# Reading the interface of a minibinder against a DUF6894 protein

Our starting design was a 64-residue minibinder that rested two helices against a helical face of its target, a DUF6894 domain-containing protein from Methylobacteriaceae.

The target: MPRFFFDIDDGEKIRDAQAFELTDLYAVRTLAQRTAAELIAHDLQKTAAIRVRVDVRNESGKHVLSALGYGAVLIAATADAQDGTEASDEVSHSSPLDRATRHAIAARRAIDEDGSASLRHLVNMLMHEIGRTVARRLCAAEHKRMRPEKGEDFV

The starting binder: MTLEEFMRRFFEEARKYMDEEEIGFALYLIFDALARGRIREGEEVEVSARFSEDGEEKTLRFRL

Folding the sequences together gives this model.
Amino acid sequence: MPRFFFDIDDGEKIRDAQAFELTDLYAVRTLAQRTAAELIAHDLQKTAAIRVRVDVRNESGKHVLSALGYGAVLIAATADAQDGTEASDEVSHSSPLDRATRHAIAARRAIDEDGSASLRHLVNMLMHEIGRTVARRLCAAEHKRMRPEKGEDFV
Amino acid sequence: MTLEEFMRRFFEEARKYMDEEEIGFALYLIFDALARGRIREGEEVEVSARFSEDGEEKTLRFRL
Repeated sequence: MPRFFFDIDDGEKIRDAQAFELTDLYAVRTLAQRTAAELIAHDLQKTAAIRVRVDVRNESGKHVLSALGYGAVLIAATADAQDGTEASDEVSHSSPLDRATRHAIAARRAIDEDGSASLRHLVNMLMHEIGRTVARRLCAAEHKRMRPEKGEDFV
Repeated sequence: MTLEEFMRRFFEEARKYMDEEEIGFALYLIFDALARGRIREGEEVEVSARFSEDGEEKTLRFRL
């Protein structure tokens, strides 16, 4: 049965000396993904964010595939700057979120020219989160227009 | 048209066919295409998606 070595980098590099006997590349991919997920879960007990890489080699030392994982946990504070929504004190041709979006796109362009895979991955995650943030805010704004406050006061 | 205005117009049409998560991902795909130079401002953008359980593919068209 073919053997595969799972080298790990979660900030500490660990070269696998044991190997796993796996029948095919689907089994290899599944184990690599599971390994990355377990490492992320473990390491998030010690840090707010972690990046993990699992590199798989075959018996001849040839690279087969990699699993790259990223995890983060944000704990929301109970007390925040409540009126952090600055009273629209200035006219803006673009909102801060619009500017952030444009800067993220520009950063992605520069990162693509640089060729860093890890930076590209992180900026893609930022771009995705921006998209989700925009969608969430537009959904919330729509709900407010359709459902005026119903007297559900804050407790 | 500003990117903010485009995103709002895209949302207004897309919400008829997509949920919040799908719209967020579709916006990401548009940002990715802009970054890679596959589309440019002023160009009509075509977004195709398979909707709901009937699996019918629908196409949305927008101009940036």

The binder's first helix touched the target from D98 and T101 at one end to L138, C139 and E142 at the other. Its second helix lay along the target's N124 to C139 stretch and reached across to I105, R108 and R109.

All the structures and binding outcomes here were computed, and none was measured. Each step mutated the current lead, meaning the best design up to then, which at first was the starting binder.

## Step 1: A35→G

We began with A35→G in the binder's second helix, where alanine rested against the target's R108. With this mutation, the binder was predicted to bind far less tightly, and no reliable pose emerged. Glycine removes the methyl group and loosens a helix, and either effect could have been responsible.

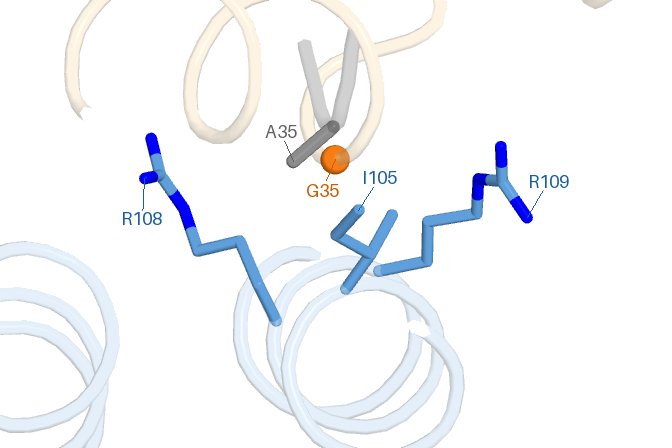
A35→G beside the target's I105, R108 and R109, with the old side chain in gray, the new residue in orange and the target in blue. Only one of the repeated predictions is pictured each time, with dashes for its possible hydrogen bonds; the text counts only contacts that most of the models share.

## Step 2: A35→I

Next, A35→I put a larger, branched side chain at that same contact with the target's R108. In the prediction, this variant bound much worse, and its placement was uncertain. Taken with glycine, that suggested a snug site suited to a small, helix-favoring residue.

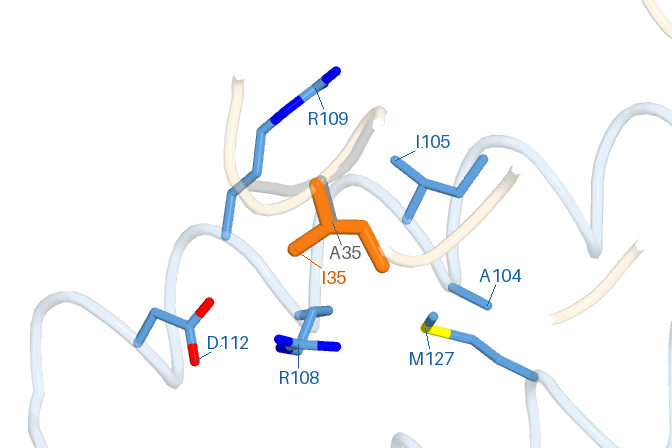
A35→I overlaid on the lead's pose, near the target's I105, R108 and M127.

## Step 3: L3→I, R15→P and A35→I

Here A35→I was joined by L3→I and R15→P. The binder's L3 had touched the target's T101, and R15 had formed a salt bridge with the target's E142. Edited this way, the binder was expected to bind far less strongly, with no dependable pose. Proline cannot make that bridge and disrupts helices, but A35→I had been costly by itself, so the other mutations could not be judged.

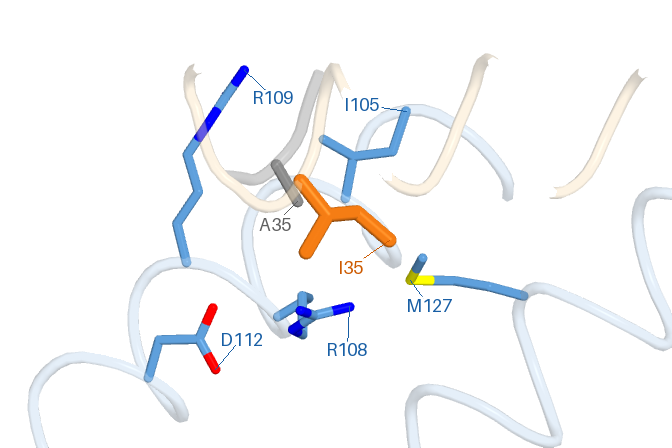
A35→I from this variant, placed on the lead's pose by the target's I105, R108 and R109.

## Step 4: Y28→E

Y28→E replaced a tyrosine that lay against the target's N124, M127 and H128. This made predicted binding much weaker and left the pose unresolved. A short, charged side chain was probably a poor substitute for a broad ring covering methionine and histidine.

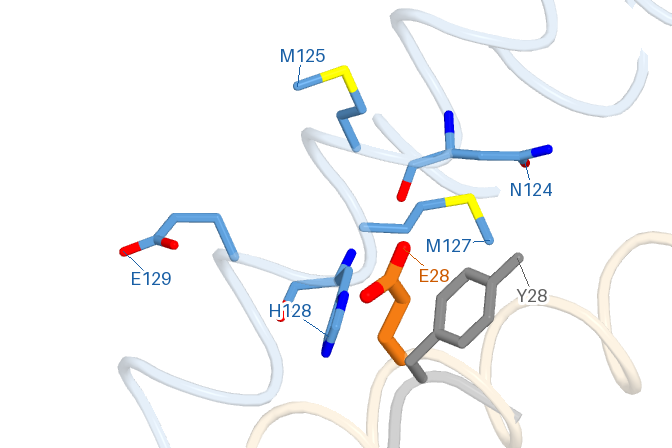
Y28→E superimposed on the lead's pose, with the target's N124, M127 and H128.

## Step 5: F11→L, E21→D and F31→L

F11→L, E21→D and F31→L each shrank a side chain. F11 had contacted the target's L138, C139 and E142, while E21 paired with its R132 and F31 nestled among its T101, I105, M127 and I130. With these mutations, the modeled binder held on far less tightly and had no convincing position. Lost aromatic packing was a plausible cause, though the shorter acid may also have mattered.

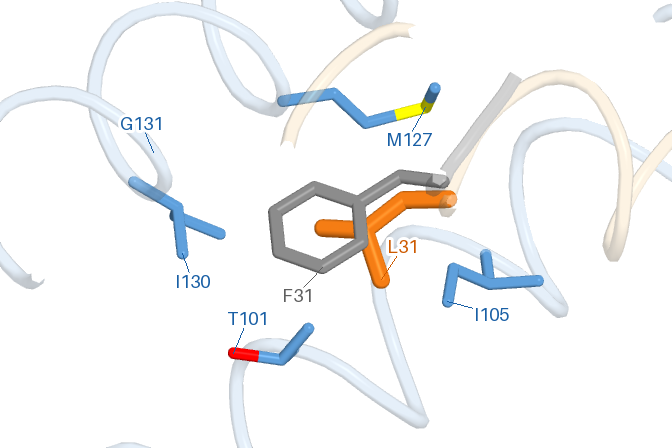
F31→L set into the lead's pose among the target's T101, I105, M127 and I130.

## Step 6: E20→M, F25→P and L27→R

E20→M, F25→P and L27→R all fell in the second helix. E20 had touched the target's A135, R136 and C139, F25 its H128, and L27 its G131 and V134. The variant was computed to bind much worse and could not be placed reliably. A mid-helix proline and a charge on a nonpolar patch were both suspects.

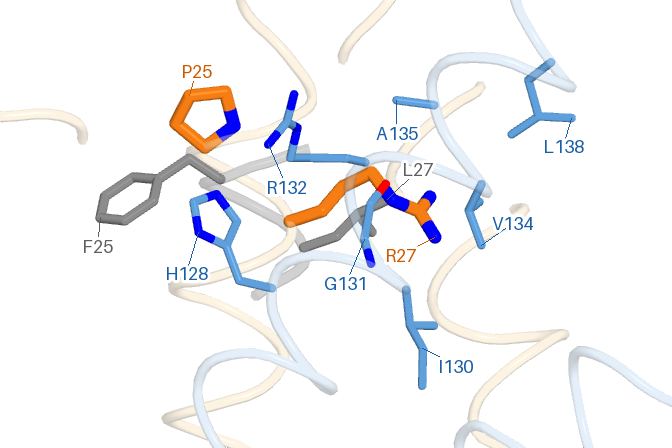
L27→R and F25→P laid onto the lead's pose, near the target's H128, G131 and V134.

## Step 7: F31→Y, L34→I and A35→Q

Then came F31→Y, L34→I and A35→Q. F31 had filled the site around the target's I105 and M127, and A35 had met its R108. L34 had touched the target's I105 and made a backbone hydrogen bond to R109. So edited, the binder was predicted to bind far less strongly, without a settled pose. A hydroxyl in a greasy site or crowding at position 35 might have explained it.

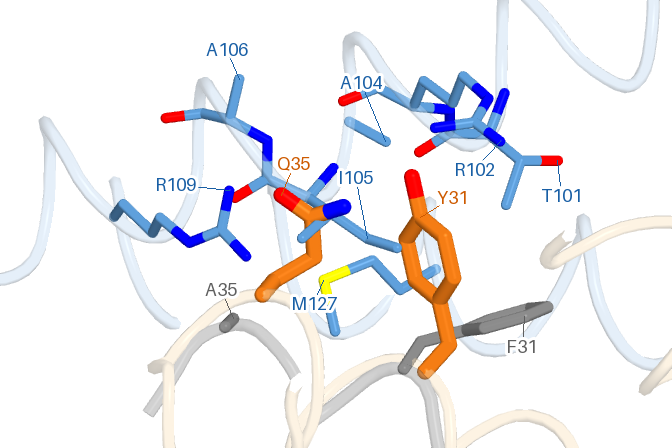
F31→Y and A35→Q overlaid on the lead's pose, by the target's T101, I105 and M127.

## Step 8: F11→L

Now F11→L was tried alone, removing the ring beside the target's L138, C139 and E142. It made computed binding weaker, and the pose was again doubtful. Leucine probably covered this patch less fully. The drop was smaller than in step 5, suggesting that E21→D, F31→L or both had added to that loss.

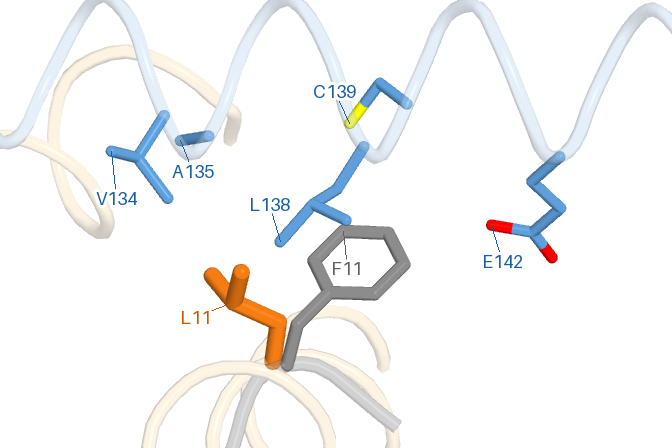
F11→L placed on the lead's pose, facing the target's L138, C139 and E142.

## Step 9: L27→K

L27→K changed the leucine over the target's G131 and V134. With lysine, the binder was predicted to bind far less tightly, and no trustworthy arrangement was found. Burying a charge is costly, and this patch seemed to offer no partner to compensate.

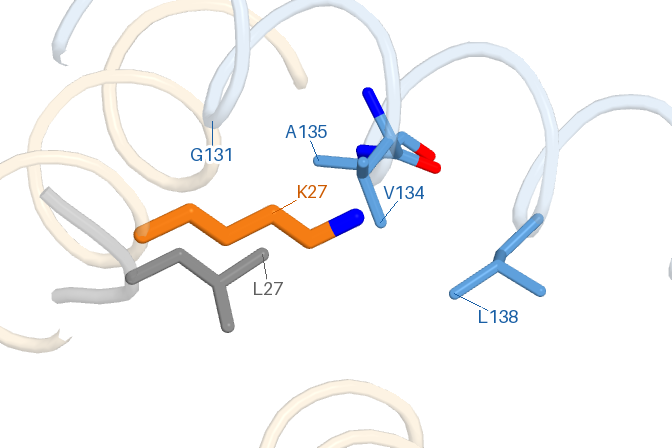
L27→K superimposed on the lead's pose, over the target's G131 and V134.

## Step 10: F11→Y, E20→P and R36→E

This step combined F11→Y, E20→P and R36→E. F11 and E20 had flanked the target's C139, while R36 sat near the like charge of its R108. The variant was expected to bind about equally, so the lead stayed.

Y11 kept the target's L138 and C139 and hydrogen-bonded to E142. E36 formed salt bridges with the target's R108 and R120, while P20 retained only C139. Gains and losses may have canceled.

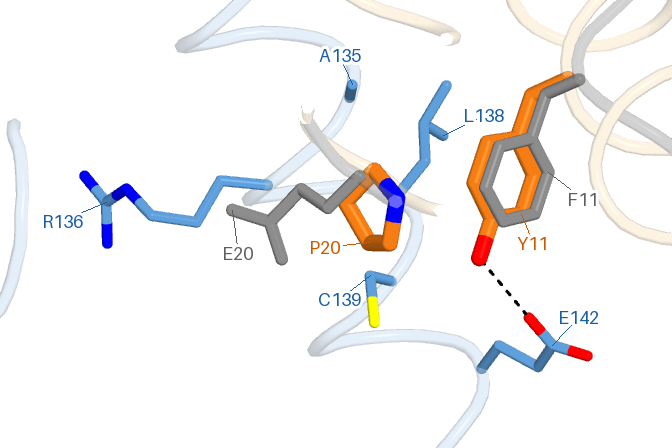
F11→Y and E20→P with the target's A135, R136, L138, C139 and E142.

## Step 11: L34→F, A35→Y and E41→A

L34→F and A35→Y enlarged the residues touching the target's I105 and R108, and E41→A altered a loop residue with no steady contact. With these mutations, the binder was predicted to bind much less strongly, and its position was unclear. Crowding would fit the earlier results at position 35, although no mutation here was isolated.

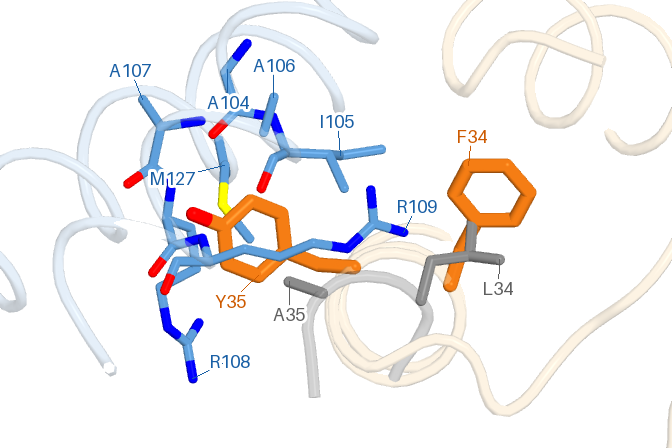
A35→Y and L34→F set into the lead's pose, against the target's I105, R108 and R109.

## Step 12: L27→Y

L27→Y returned to the leucine on the target's G131 and V134. It made predicted binding stronger, and the variant became the current lead.

Tyrosine kept both contacts and added the target's A135, and the binder's pose shifted. Glycine and alanine leave a shallow hollow on a helix, which an uncharged ring could plausibly fill better than leucine, without lysine's burial penalty.

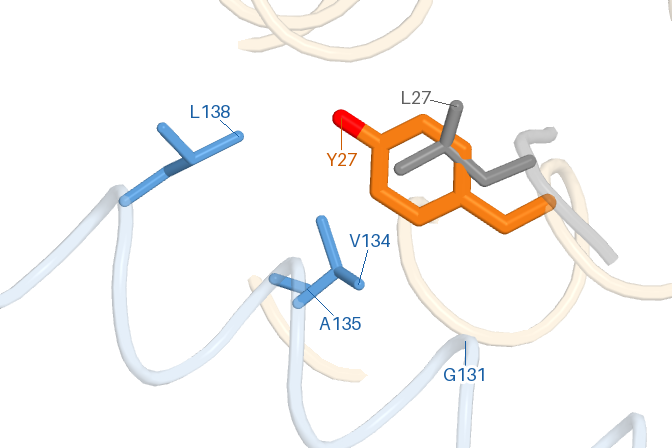
L27→Y over the target's G131, V134, A135 and L138.

## Step 13: G37→R

On that new lead, G37→R replaced a glycine at the end of the second helix that had no steady target contact. With arginine, the modeled binder bound more tightly, and the mutation was carried forward.

R37 packed against the target's R109 despite their like charges, so electrostatics did not explain the gain. Added contact surface or a steadier helix might have.

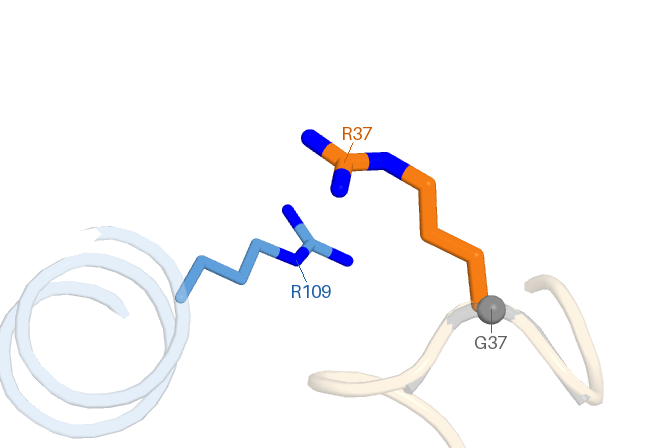
G37→R beside the target's R109, with the previous binder laid onto the new pose.

## Step 14: E20→P, R36→E and L60→Y

E20→P and R36→E returned, now with L60→Y. In the current lead, E20 touched the target's A135 and C139 and bridged to R136. R36 lay against the target's Q45 and near R108, and L60 had no steady contact. This variant was predicted to bind better and became the lead.

E36 bridged to the target's R108 and R120, though it also neared the like-charged D112. P20 touched only the target's C139, and Y60 made no lasting contact. Elsewhere, the binder's E21 picked up the target's R136, I30 met V73, and R37 met I75. Meanwhile, the binder's F11 lost the target's E142, F31 lost I130, and L34 lost its hydrogen bond to R109.

Turning repulsion into attraction at position 36 was an appealing explanation, but no mutation could take sole credit. The same pair had brought no net gain in step 10, with a different third mutation and an earlier lead.

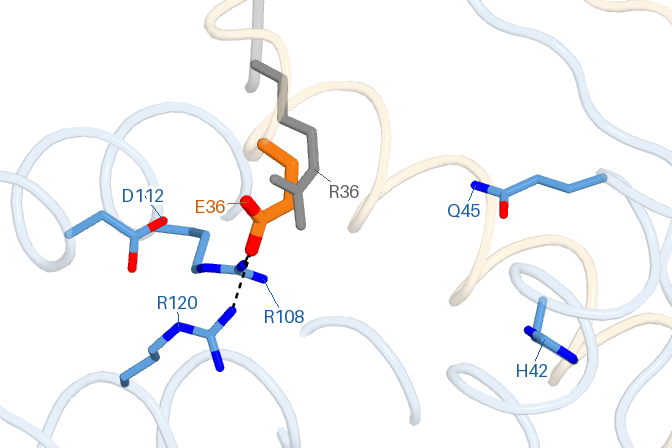
R36→E among the target's Q45, R108, D112 and R120.

## Step 15: Y28→L

Y28→L put a smaller hydrophobic residue where tyrosine covered the target's N124, M127 and H128. So edited, the binder was expected to bind far less strongly, and the lead stayed.

Leucine kept the target's M127 and H128 but lost N124. The binder's P20 gained the target's A135, while F25, I30 and A33 lost H128, V73 and I75, respectively. Since glutamate had also fared badly, the site seemed to need tyrosine's size and shape, beyond mere greasiness.

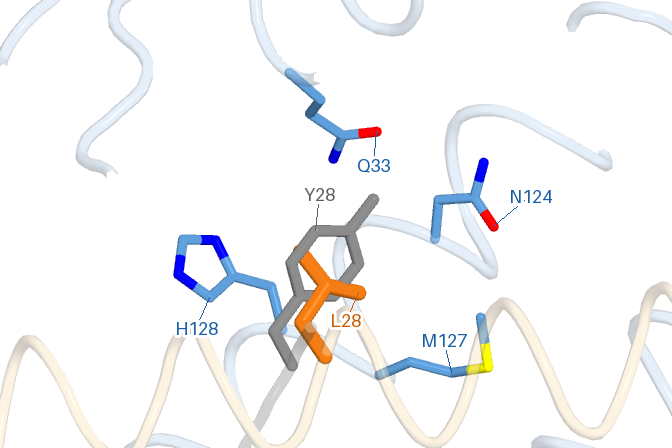
Y28→L next to the target's N124, M127 and H128.

## Step 16: V47→K

V47→K changed a valine in the binder's first strand that rested on the target's I75. It made computed binding much weaker and was not kept.

Lysine found no steady contact, and the pose shifted. The binder's L34 regained its hydrogen bond to the target's R109, but L3, I30 and A33 lost T101, V73 and I75, respectively. The charge probably disrupted a hydrophobic cluster against the target's strand.

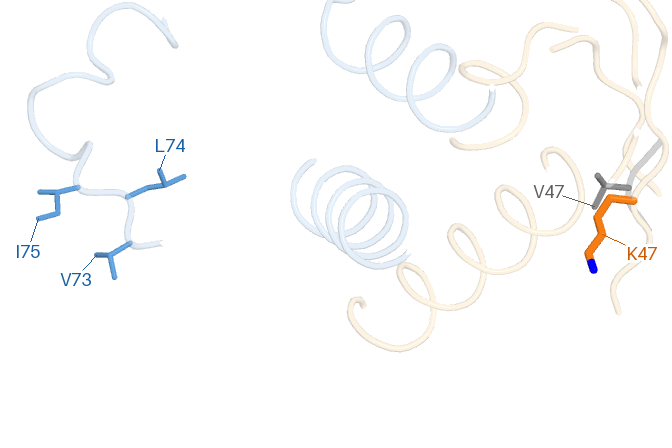
V47→K by the target's V73, L74 and I75.

## What this target wants from a binder

The best design was the lead from step 14, carrying E20→P, L27→Y, R36→E, G37→R and L60→Y. It was predicted to bind far better than the start, with a confidently modeled interface.

Its sequence: MTLEEFMRRFFEEARKYMDPEEIGFAYYLIFDALAERRIREGEEVEVSARFSEDGEEKTYRFRL

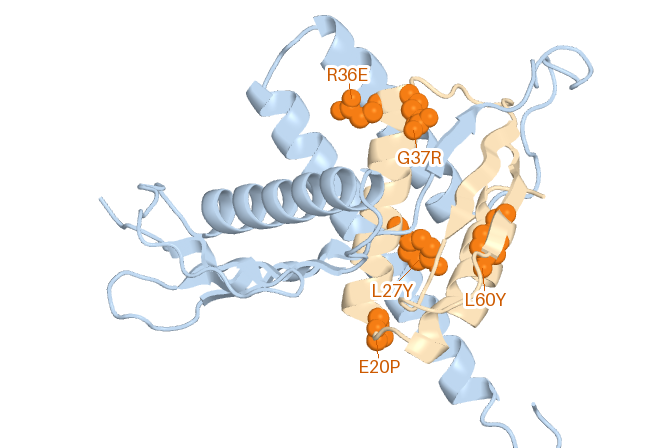
The final complex, with the target in pale blue, the binder in pale orange and side chains that differ from the start as orange spheres.

The predictions favored aromatic rings along the target's helices: Y27 over G131, V134 and A135, Y28 across N124, M127 and H128, and a ring at position 11 beside L138 and C139. The binder's F31 sat against the target's I105 and M127, though it was never tested alone. Position 35 favored alanine.

Around that core, the binder's acids E21, D32 and E36 faced the target's arginines, and arginine at position 37 was favored over glycine. The final model also paired the backbone of binder residues 44 to 49 with the target's A72 to T78, with nonpolar V47 on the target's I75.

The predictions argued against a positive charge at binder position 27 or 47, against trading the rings at 11 and 28 for smaller side chains, and against either glycine or added bulk at 35.